# Designing a minibinder against a CHRD domain-containing protein

The target was a CHRD domain-containing protein from Pseudomonadota.

Target sequence: MDVSISRRAVMAFIGLACAGAMTLAQAAPVSFTVPLTGAQQVPPVQTSGNGTANISYDPDTRVVTWTITFSGLSGDATMAHFHGPAASGKNAPVKVWLSEKGAAVTSPVNGTATLSPADAKEFLAGEMYVNVHTKDHPAGEIRGQVVPPK

Starting binder sequence: MRVEEYIRESLELLRALLERLKRNRASAEAVEAFEAVRDFLRRLMASGDYSDEEAEEYTDYYTEGYNLIEEFGEEERRV

In silico complex, binder last:
Amino acid sequence: MDVSISRRAVMAFIGLACAGAMTLAQAAPVSFTVPLTGAQQVPPVQTSGNGTANISYDPDTRVVTWTITFSGLSGDATMAHFHGPAASGKNAPVKVWLSEKGAAVTSPVNGTATLSPADAKEFLAGEMYVNVHTKDHPAGEIRGQVVPPK
Amino acid sequence: MRVEEYIRESLELLRALLERLKRNRASAEAVEAFEAVRDFLRRLMASGDYSDEEAEEYTDYYTEGYNLIEEFGEEERRV
Repeated sequence: MDVSISRRAVMAFIGLACAGAMTLAQAAPVSFTVPLTGAQQVPPVQTSGNGTANISYDPDTRVVTWTITFSGLSGDATMAHFHGPAASGKNAPVKVWLSEKGAAVTSPVNGTATLSPADAKEFLAGEMYVNVHTKDHPAGEIRGQVVPPK
Repeated sequence: MRVEEYIRESLELLRALLERLKRNRASAEAVEAFEAVRDFLRRLMASGDYSDEEAEEYTDYYTEGYNLIEEFGEEERRV
């Protein structure tokens, strides 16, 4: 009685584990980098500031995770955001705060957010950009277009 | 603080000038007034303190005004 049940339970567990493993292999997060420069601002900003945004996006959950590094800014960073929708060469309103409101903004800036379906559509279409703001450039000092890989 | 009060007042003025610009972007006076307050406010913010919310407001007004002015300029250059 107990031996037969144990064997059936093991076989069912193995079968379920295989099906579960195949299901879990369907979606992987996408990671990419975004170079940040003054030349990408609109209009362009003359600055020695530069940086990189390392972005990971999970298409199953719409969770975006970022690490932003920068140096050489005209002064302390005050805010960092995703803006959209806009192609390169256009400006757009703030969509997602990447820095913590009310806190000092120091490199590296780390965070995570869940994008709405509408924001995820803009994000995946390459219609968002990272903008790092400073006191001398409250509308933004360094910028980079967010273009996830295909 | 005095600078903070001027920043708040200038943001309210910039918003009002943006609304005027939306209604009359062919007006050179509307464009000039918006750009003047926008540029003054940038200098004021560079020298004073402001909140994250105030900086976000400035960014949004800057963005919308810039786009309106550029769009009208492009339309004027087309034949």

Every structure and binding effect described here was computed, and none was measured.

## Round 1: binder positions 21 and 33

Leu21 to Gly and Ala33 to Thr, applied to the starting binder, yielded much looser predicted binding. Neither residue, in helices 1 and 2 respectively, had made lasting contact with the target, yet the variant could not be placed on it reliably. Glycine removes a hydrophobic side chain and threonine suits helices less well than alanine, so the fold may have suffered. The starting design remained the incumbent.

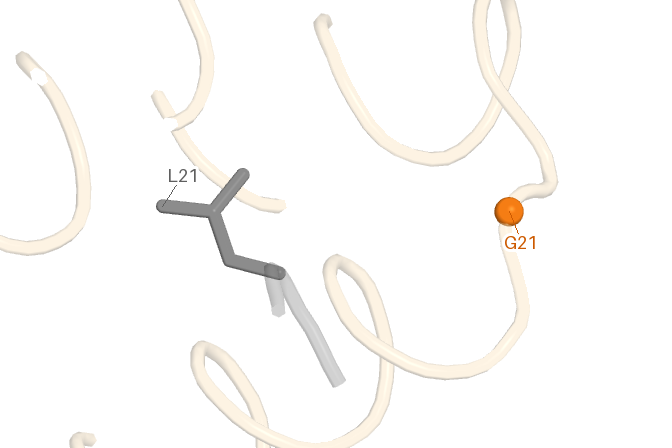
Leu21 to Gly, overlaid on the earlier pose, with the old side chain gray and the new residue orange; target residues, blue in close-ups, are too distant to appear. Here and below, any dashes link polar atoms that lie close in one sampled model; the text follows the consensus of the predictions, so the two can differ.

## Round 2: binder positions 41 and 64

Consider Leu41 to Phe with Glu64 to Ile. Relative to the incumbent, predicted affinity was sharply lowered. These positions, in helices 2 and 3, had no persistent target contacts, and the variant's binding mode was uncertain. The contacts did not explain the loss, though a bulky ring could have disturbed packing between the helices. Both mutations were discarded.

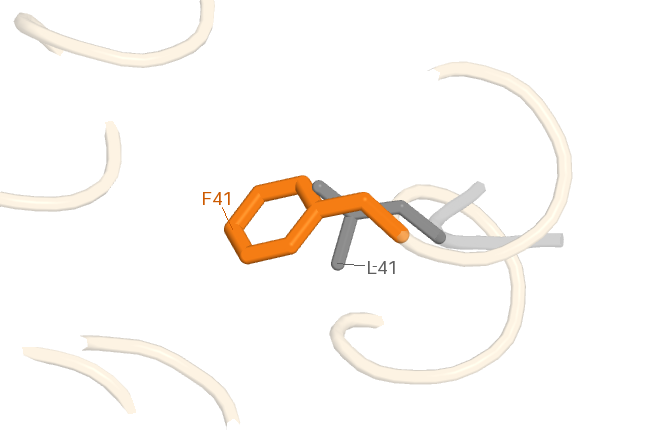
Leu41 to Phe, with no target residue near enough to draw.

## Round 3: binder positions 62 and 66

Tyr62 to Val and Tyr66 to Trp, compared with the incumbent, produced far looser modelled binding. In helix 3, Tyr62 had rested against the target's Ala139, and Tyr66 against its Val42 and Pro43. No dependable complex emerged after the change. Valine may have been too short for these nonpolar loop residues, or tryptophan too large. Both tyrosines stayed.

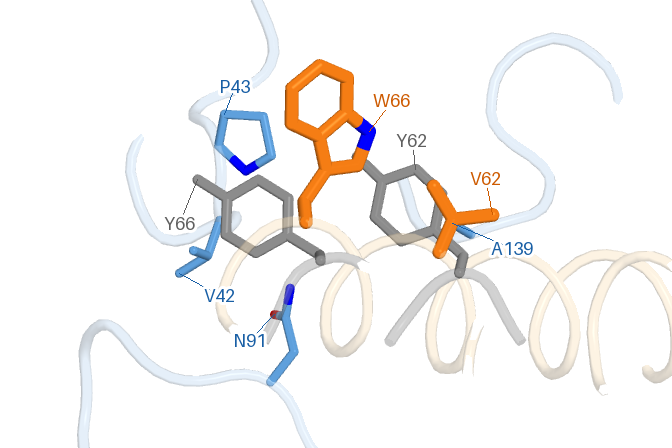
Tyr62 to Val and Tyr66 to Trp, overlaid on the earlier pose beside target Val42, Pro43, Asn91 and Ala139.

## Round 4: binder positions 24 and 56

Per the model, Asn24 to Arg with Glu56 to Leu probably boosted affinity by a large margin. Loop position 24 stayed clear of the target. In helix 3, Glu56 had touched the target's Val94 and Trp97 and hydrogen-bonded to the latter; leucine instead lay against Met79 and Trp97, plausible partners for a hydrophobic side chain.

Elsewhere, binder Ala46 and Tyr50 gained hydrogen bonds to the target's Lys135 and Thr134 respectively, while binder Arg42 and Asp52 lost some contacts. Neither mutation could be credited alone, and both entered the new incumbent.

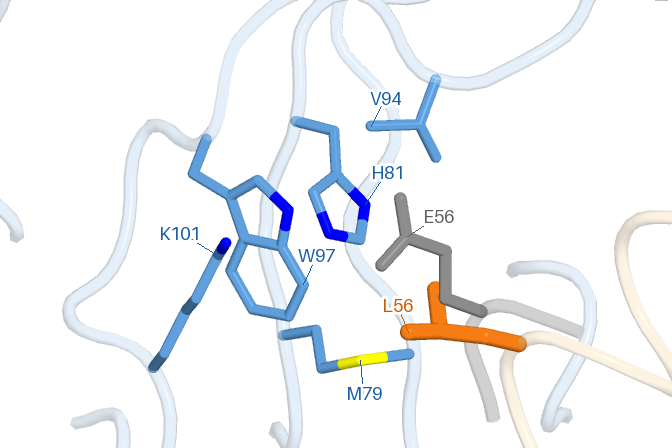
Glu56 to Leu among target Met79, His81, Val94, Trp97 and Lys101.

## Round 5: binder positions 50 and 74

The predicted binding verdict for Tyr50 to Trp with Glu74 to Asp was that it worsened. Tyr50, in a loop, had hydrogen-bonded to the backbone of target Thr134 and Lys135 and leaned on Lys135 and Pro138. Tryptophan touched Thr78 and Lys135 without those bonds. In helix 3, the shorter Asp74 lost glutamate's salt bridge to target Lys90. A new salt bridge from binder Asp49 to target Lys135 apparently did not compensate, and the incumbent stood.

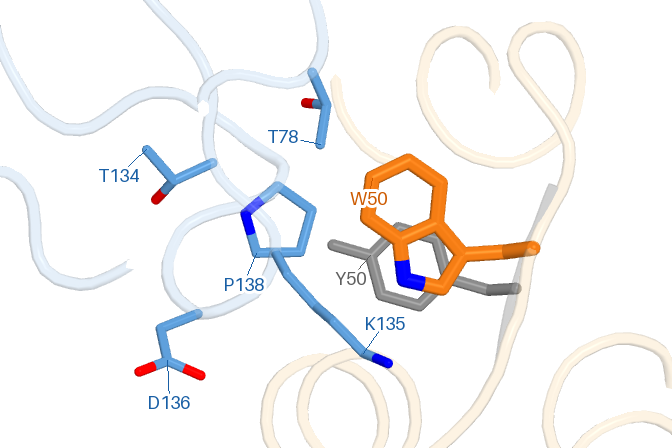
Tyr50 to Trp near target Thr78, Thr134, Lys135, Asp136 and Pro138.

## Round 6: binder positions 52 and 63

For Asp52 to Asn with Thr63 to Ile, the model expected binding to fall steeply. Along helix 3, Asp52 had contacted the target's Met79, and Thr63 its Asn91 and Ala92. The variant had no trustworthy placement. Losing either the charge or the small polar side chain could have been responsible, and neither mutation was kept.

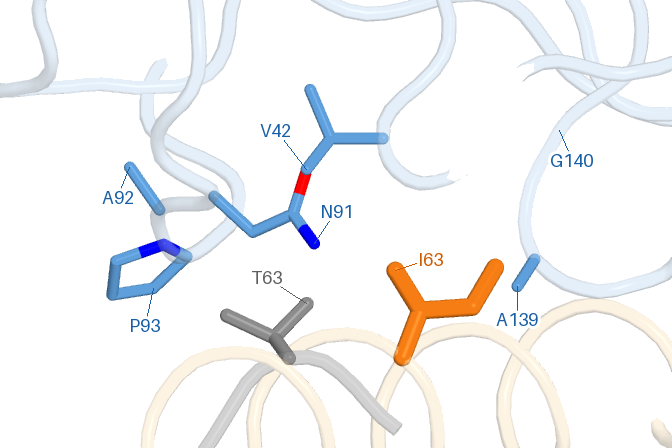
Thr63 to Ile, overlaid on the earlier pose near target Val42, Asn91, Ala92 and Ala139.

## Round 7: binder positions 50 and 59

Tyr50 to Leu and Thr59 to Ile yielded a binder predicted to be about equivalent to the incumbent. Leu50 no longer engaged the target. In helix 3, Ile59 kept threonine's contact with target His133 but gave up Ala139 and the hydrogen bond to the Pro138 backbone. Either these interactions mattered little or the mutations offset each other. The incumbent was unchanged.

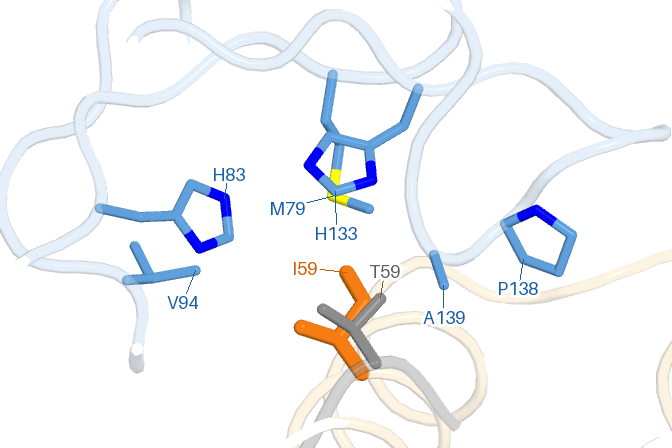
Thr59 to Ile near target Met79, His133, Pro138 and Ala139.

## Round 8: binder positions 55 and 74

Consider Ala55 to Arg with Glu74 to Leu. Predicted affinity was greatly lowered relative to the incumbent. Ala55, in helix 3, had only grazed the target's Met79 and Pro138, whereas arginine pressed against Thr78 and Met79. Binder Tyr50 lost its hold on target Thr134 and Pro138, suggesting crowding. Leu74 also forfeited the salt bridge to target Lys90, so the blame could not be divided. The pair was dropped.

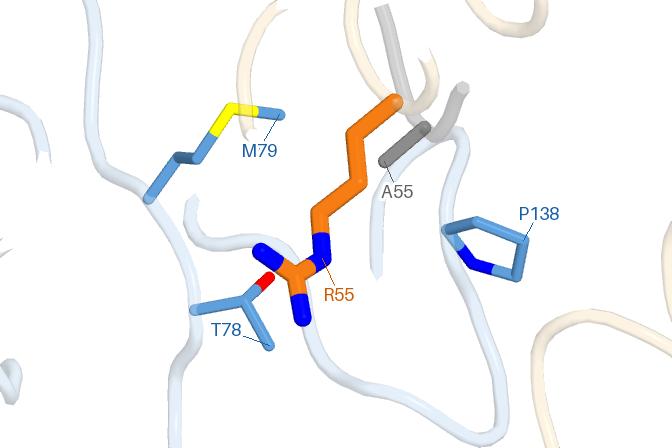
Ala55 to Arg beside target Thr78, Met79 and Pro138.

## Round 9: binder positions 60 and 63

Asp60 to Ser and Thr63 to Asn, compared with the incumbent, produced tighter predicted binding. Position 60, in helix 3, made no stable contact in either form. Where Thr63 had simply rested on the target's Asn91 and Ala92, asparagine hydrogen-bonded to Asn91 and to the Ala92 backbone. An amide can both donate and accept hydrogen bonds, which plausibly suited this loop, although its effect was not isolated. Binder Asp52 also regained a bond to the target's Gly102 backbone. This variant became the incumbent.

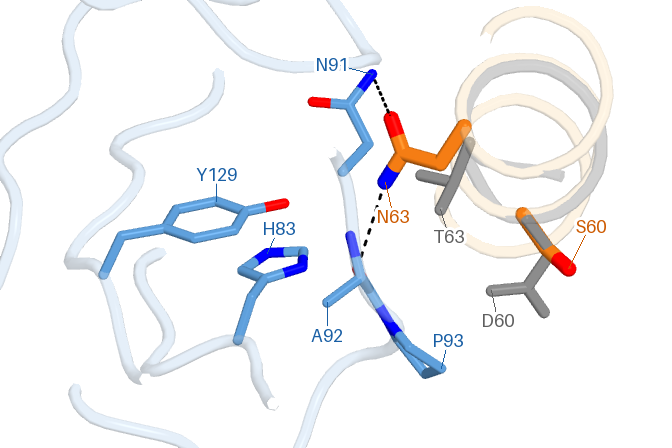
Thr63 to Asn and Asp60 to Ser near target His83, Asn91, Ala92, Pro93 and Tyr129.

## Round 10: binder positions 6 and 59

Per the model, Tyr6 to Met with Thr59 to Ile probably boosted affinity. Position 6, in helix 1, did not engage the target before or after. Ile59 again kept target His133 while losing Ala139 and the bond to Pro138. Binder Arg42 and Ala55 settled against target Pro138 and Met79 respectively, while binder Ala46 and Tyr50 lost hydrogen bonds to target Lys135.

Better nonpolar packing may have outweighed the lost bonds, but Ile59 had brought no net gain in round 7 with a different partner, so the credit stayed uncertain. Both mutations passed into the new incumbent.

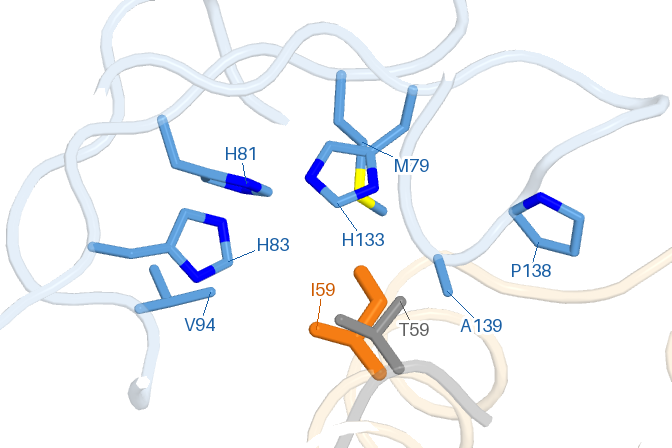
Thr59 to Ile among target Met79, His81, His83, Val94, His133, Pro138 and Ala139.

## Round 11: binder positions 26 and 56

For Ala26 to Pro with Leu56 to Glu, the computed verdict was that binding held about steady. Loop position 26 remained off the interface. The restored glutamate lay against target Trp97, as leucine had, and also hydrogen-bonded to it, while binder Asp52 lost contact with target Met79. This cast doubt on leucine as the sole source of the gain in round 4. The incumbent was retained.

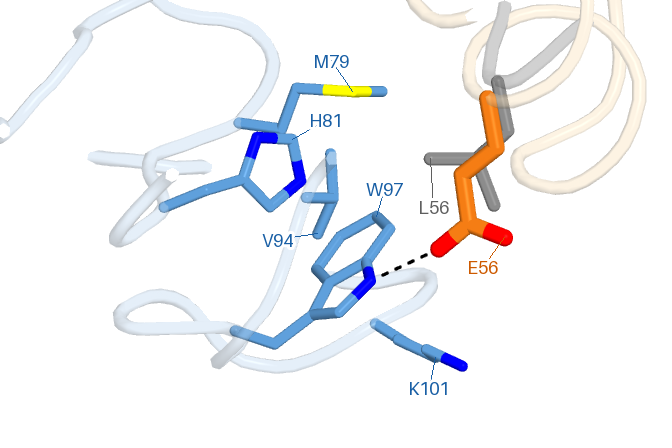
Leu56 to Glu near target Met79, His81, Val94, Trp97 and Lys101.

## Round 12: binder positions 10 and 53

For Ser10 to Phe with Glu53 to Asp, the model expected binding to hold roughly level. Neither position, in helices 1 and 3, made lasting target contact in either form, which fitted the outcome. Neither mutation was carried forward.

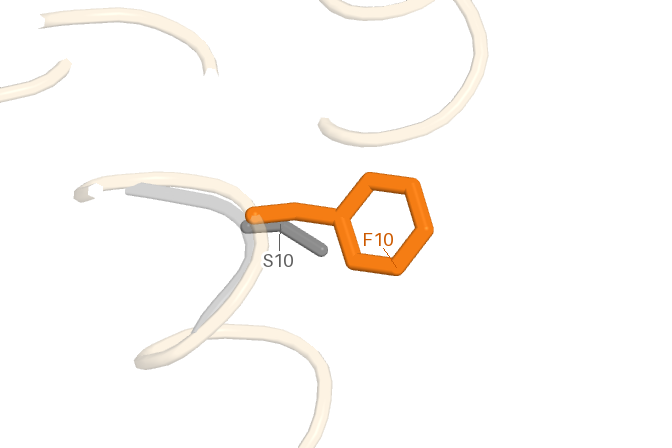
Ser10 to Phe, with no target residue close enough to show.

## Round 13: binder positions 41 and 52

Leu41 to Phe and Asp52 to Gly yielded a much looser binder in the prediction. Asp52 had touched the target's Met79 and hydrogen-bonded to its Gly102 backbone; glycine did neither and may have loosened helix 3. Binder Met45 also lost a bond to target Lys135, and binder Ala55 left target Met79. Phe41 made no target contact but had featured in the large loss of round 2, so both mutations were suspect. The incumbent stayed.

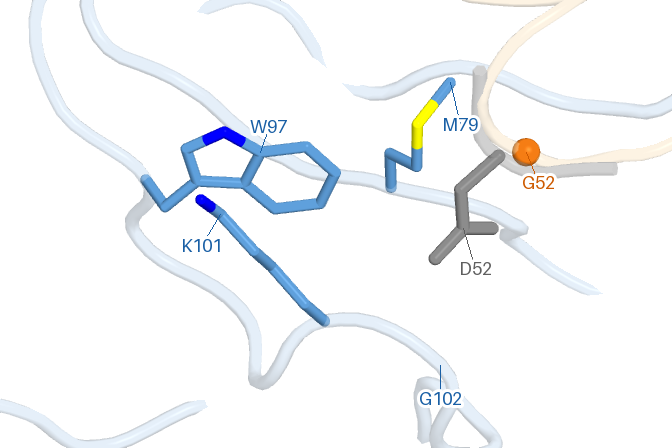
Asp52 to Gly beside target Met79, Trp97, Lys101 and Gly102.

## Round 14: binder positions 2 and 56

Consider Arg2 to Ser with Leu56 to Glu. Predicted affinity was neither appreciably raised nor lowered. Position 2, near the binder's N-terminus, stayed away from the target. Glu56 touched and hydrogen-bonded to target Trp97 and this time formed a salt bridge with Lys101, while binder Asp52 left target Met79. Charge pairs exposed to water often add little, which may have applied here. The incumbent was kept.

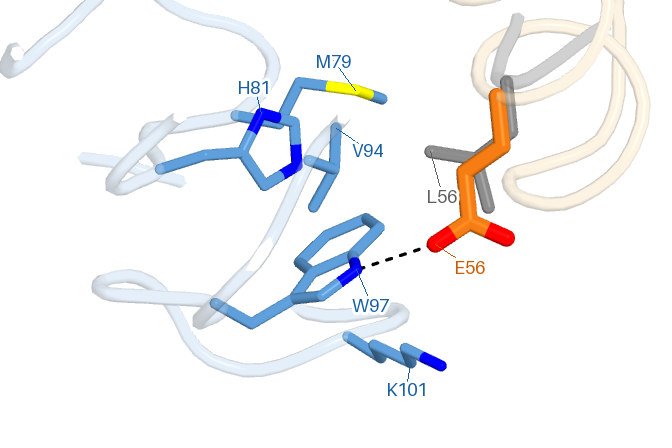
Leu56 to Glu with target Met79, His81, Val94, Trp97 and Lys101.

## Round 15: binder positions 63 and 66

Asn63 to Thr and Tyr66 to Leu produced far looser predicted binding than the incumbent. Asn63 had hydrogen-bonded to target Asn91 and Ala92, and Tyr66 had covered target Val42 and Pro43. The variant's position on the target became uncertain. Since earlier designs had docked with Thr63, losing the tyrosine ring was the likelier cause, in keeping with round 3. Both mutations were rejected.

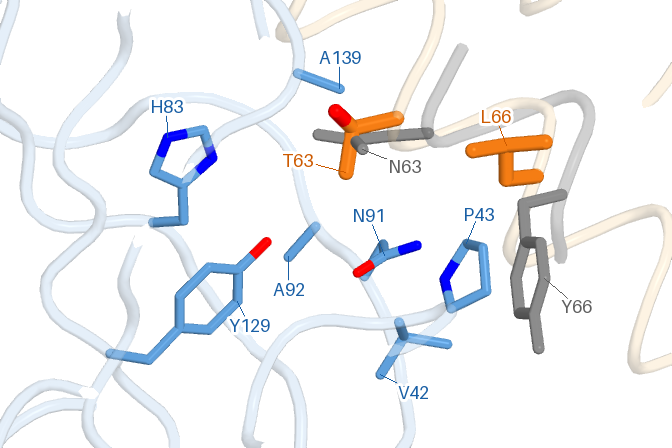
Asn63 to Thr and Tyr66 to Leu near target Val42, Pro43, Asn91, Ala92 and Ala139.

## Round 16: binder positions 56 and 63

Per the model, Leu56 to Asn with Asn63 to Glu probably lowered affinity a great deal. Asn56 merely brushed the target's Met79, His81 and Trp97, perhaps lacking the nonpolar surface that leucine and glutamate's longer chain offered to Trp97. Glu63 still touched target Asn91 and Ala92 but traded its hydrogen bonds there for one to His83, and binder Asn67 lost packing against target Asn91. Either change could have hurt, and the incumbent stood.

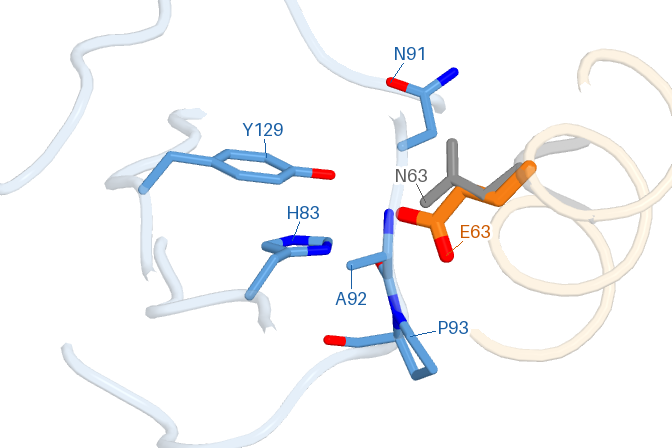
Asn63 to Glu among target His83, Asn91, Ala92, Pro93 and Tyr129.

## Round 17: binder positions 45 and 57

The predicted verdict on Met45 to Phe with Glu57 to Phe was essentially steady binding. In helix 2, Phe45 kept methionine's packing against target Pro138 and its main-chain hydrogen bond to Lys135, suggesting that either hydrophobic side chain could serve. Position 57, in helix 3, remained out of contact. The incumbent did not change.

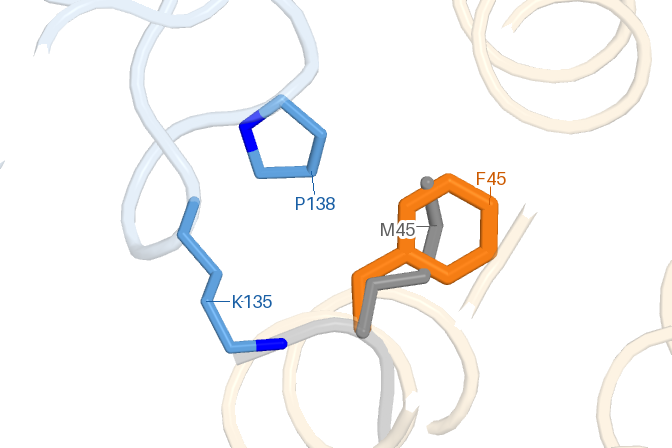
Met45 to Phe beside target Lys135 and Pro138.

## Round 18: binder positions 45 and 56

For Met45 to Phe with Leu56 to Glu, the model expected binding to hold about even. Phe45 again preserved the contacts with target Lys135 and Pro138, and Glu56 again added a hydrogen bond while resting on target Trp97. Both appeared tolerated, but neither was adopted.

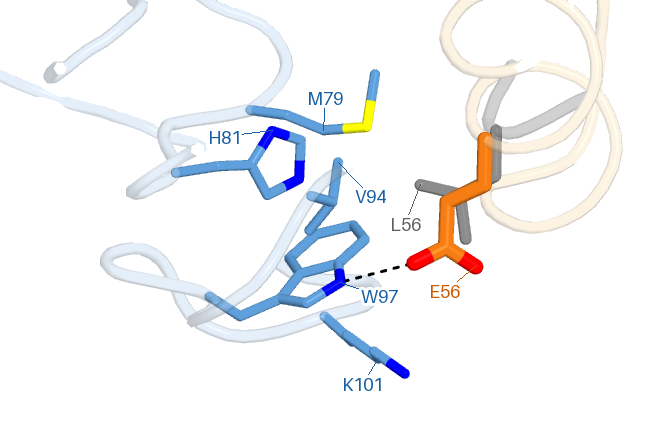
Leu56 to Glu alongside target Met79, His81, Val94, Trp97 and Lys101.

## Round 19: binder positions 50 and 56

Tyr50 to Lys and Leu56 to Glu yielded a binder predicted to be far looser than the incumbent. Glu56 touched target Val94 and Trp97, hydrogen-bonding to the latter, and its repeated tolerance pointed to position 50 as the cause. Lys50 lost tyrosine's contact with target Lys135. Binder Met45 and Gly48 also lost their main-chain bonds to that lysine, and Met45 left target Pro138.

Leu50 had lost its contacts without a net penalty in round 7, so repulsion between the lysines was a more plausible explanation than the missing ring alone. The incumbent was retained.

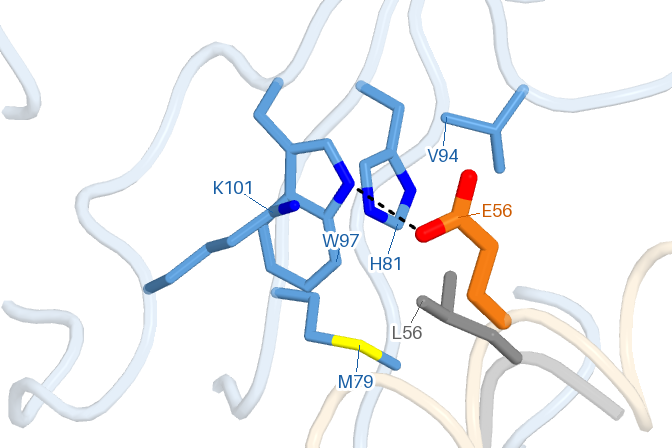
Leu56 to Glu amid target Met79, His81, Val94, Trp97 and Lys101.

## The resulting design

The best design was the incumbent from round 10, predicted to bind far better than the start and with a confidently modelled interface. It carried Tyr6 to Met, Asn24 to Arg, Glu56 to Leu, Thr59 to Ile, Asp60 to Ser and Thr63 to Asn.

Final binder sequence: MRVEEMIRESLELLRALLERLKRRRASAEAVEAFEAVRDFLRRLMASGDYSDEEALEYISYYNEGYNLIEEFGEEERRV

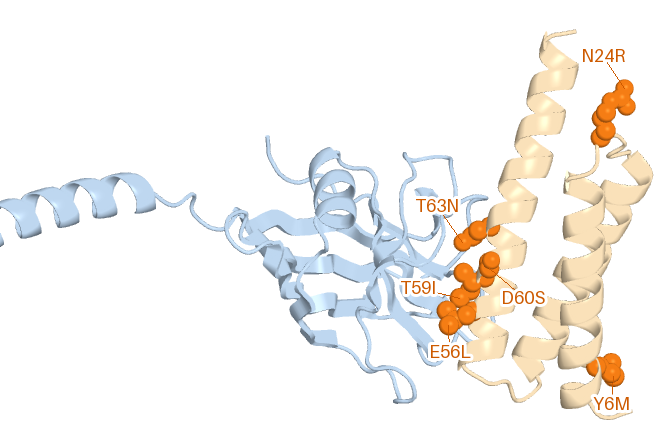
The final complex, with the target pale blue, the binder pale orange and side chains that differ from the start shown as orange spheres.

## What the predictions favored

Helix 3 of the binder carried most of the interface. The predictions favored Asp52 by the target's Met79 and Gly102, a small Ala55 against Met79, leucine or glutamate at 56 against Trp97, and Ile59 on His133, where threonine also served. Binder Tyr58, Tyr62 and Tyr66 covered the nonpolar patch of target Pro138, Ala139, Val42 and Pro43. The amides of binder Asn63 and Asn67 engaged the target's Asn91 loop, and binder Glu74 paired with target Lys90.

Helix 2 and the following loop held the target's Lys135 to Pro138 stretch through Arg42, a hydrophobic methionine or phenylalanine at 45, the Gly48 backbone and Tyr50.

The predictions argued against lysine at binder position 50 and against replacing Tyr66. They also cautioned against tryptophan at 50, arginine at 55, asparagine at 56, isoleucine or glutamate at 63, and replacing Asp52, Tyr62 or Glu74. Away from the interface, Leu21, Ala33, Leu41 and Glu64 seemed best left alone. Because mutations came in pairs, each of these preferences remained an inference.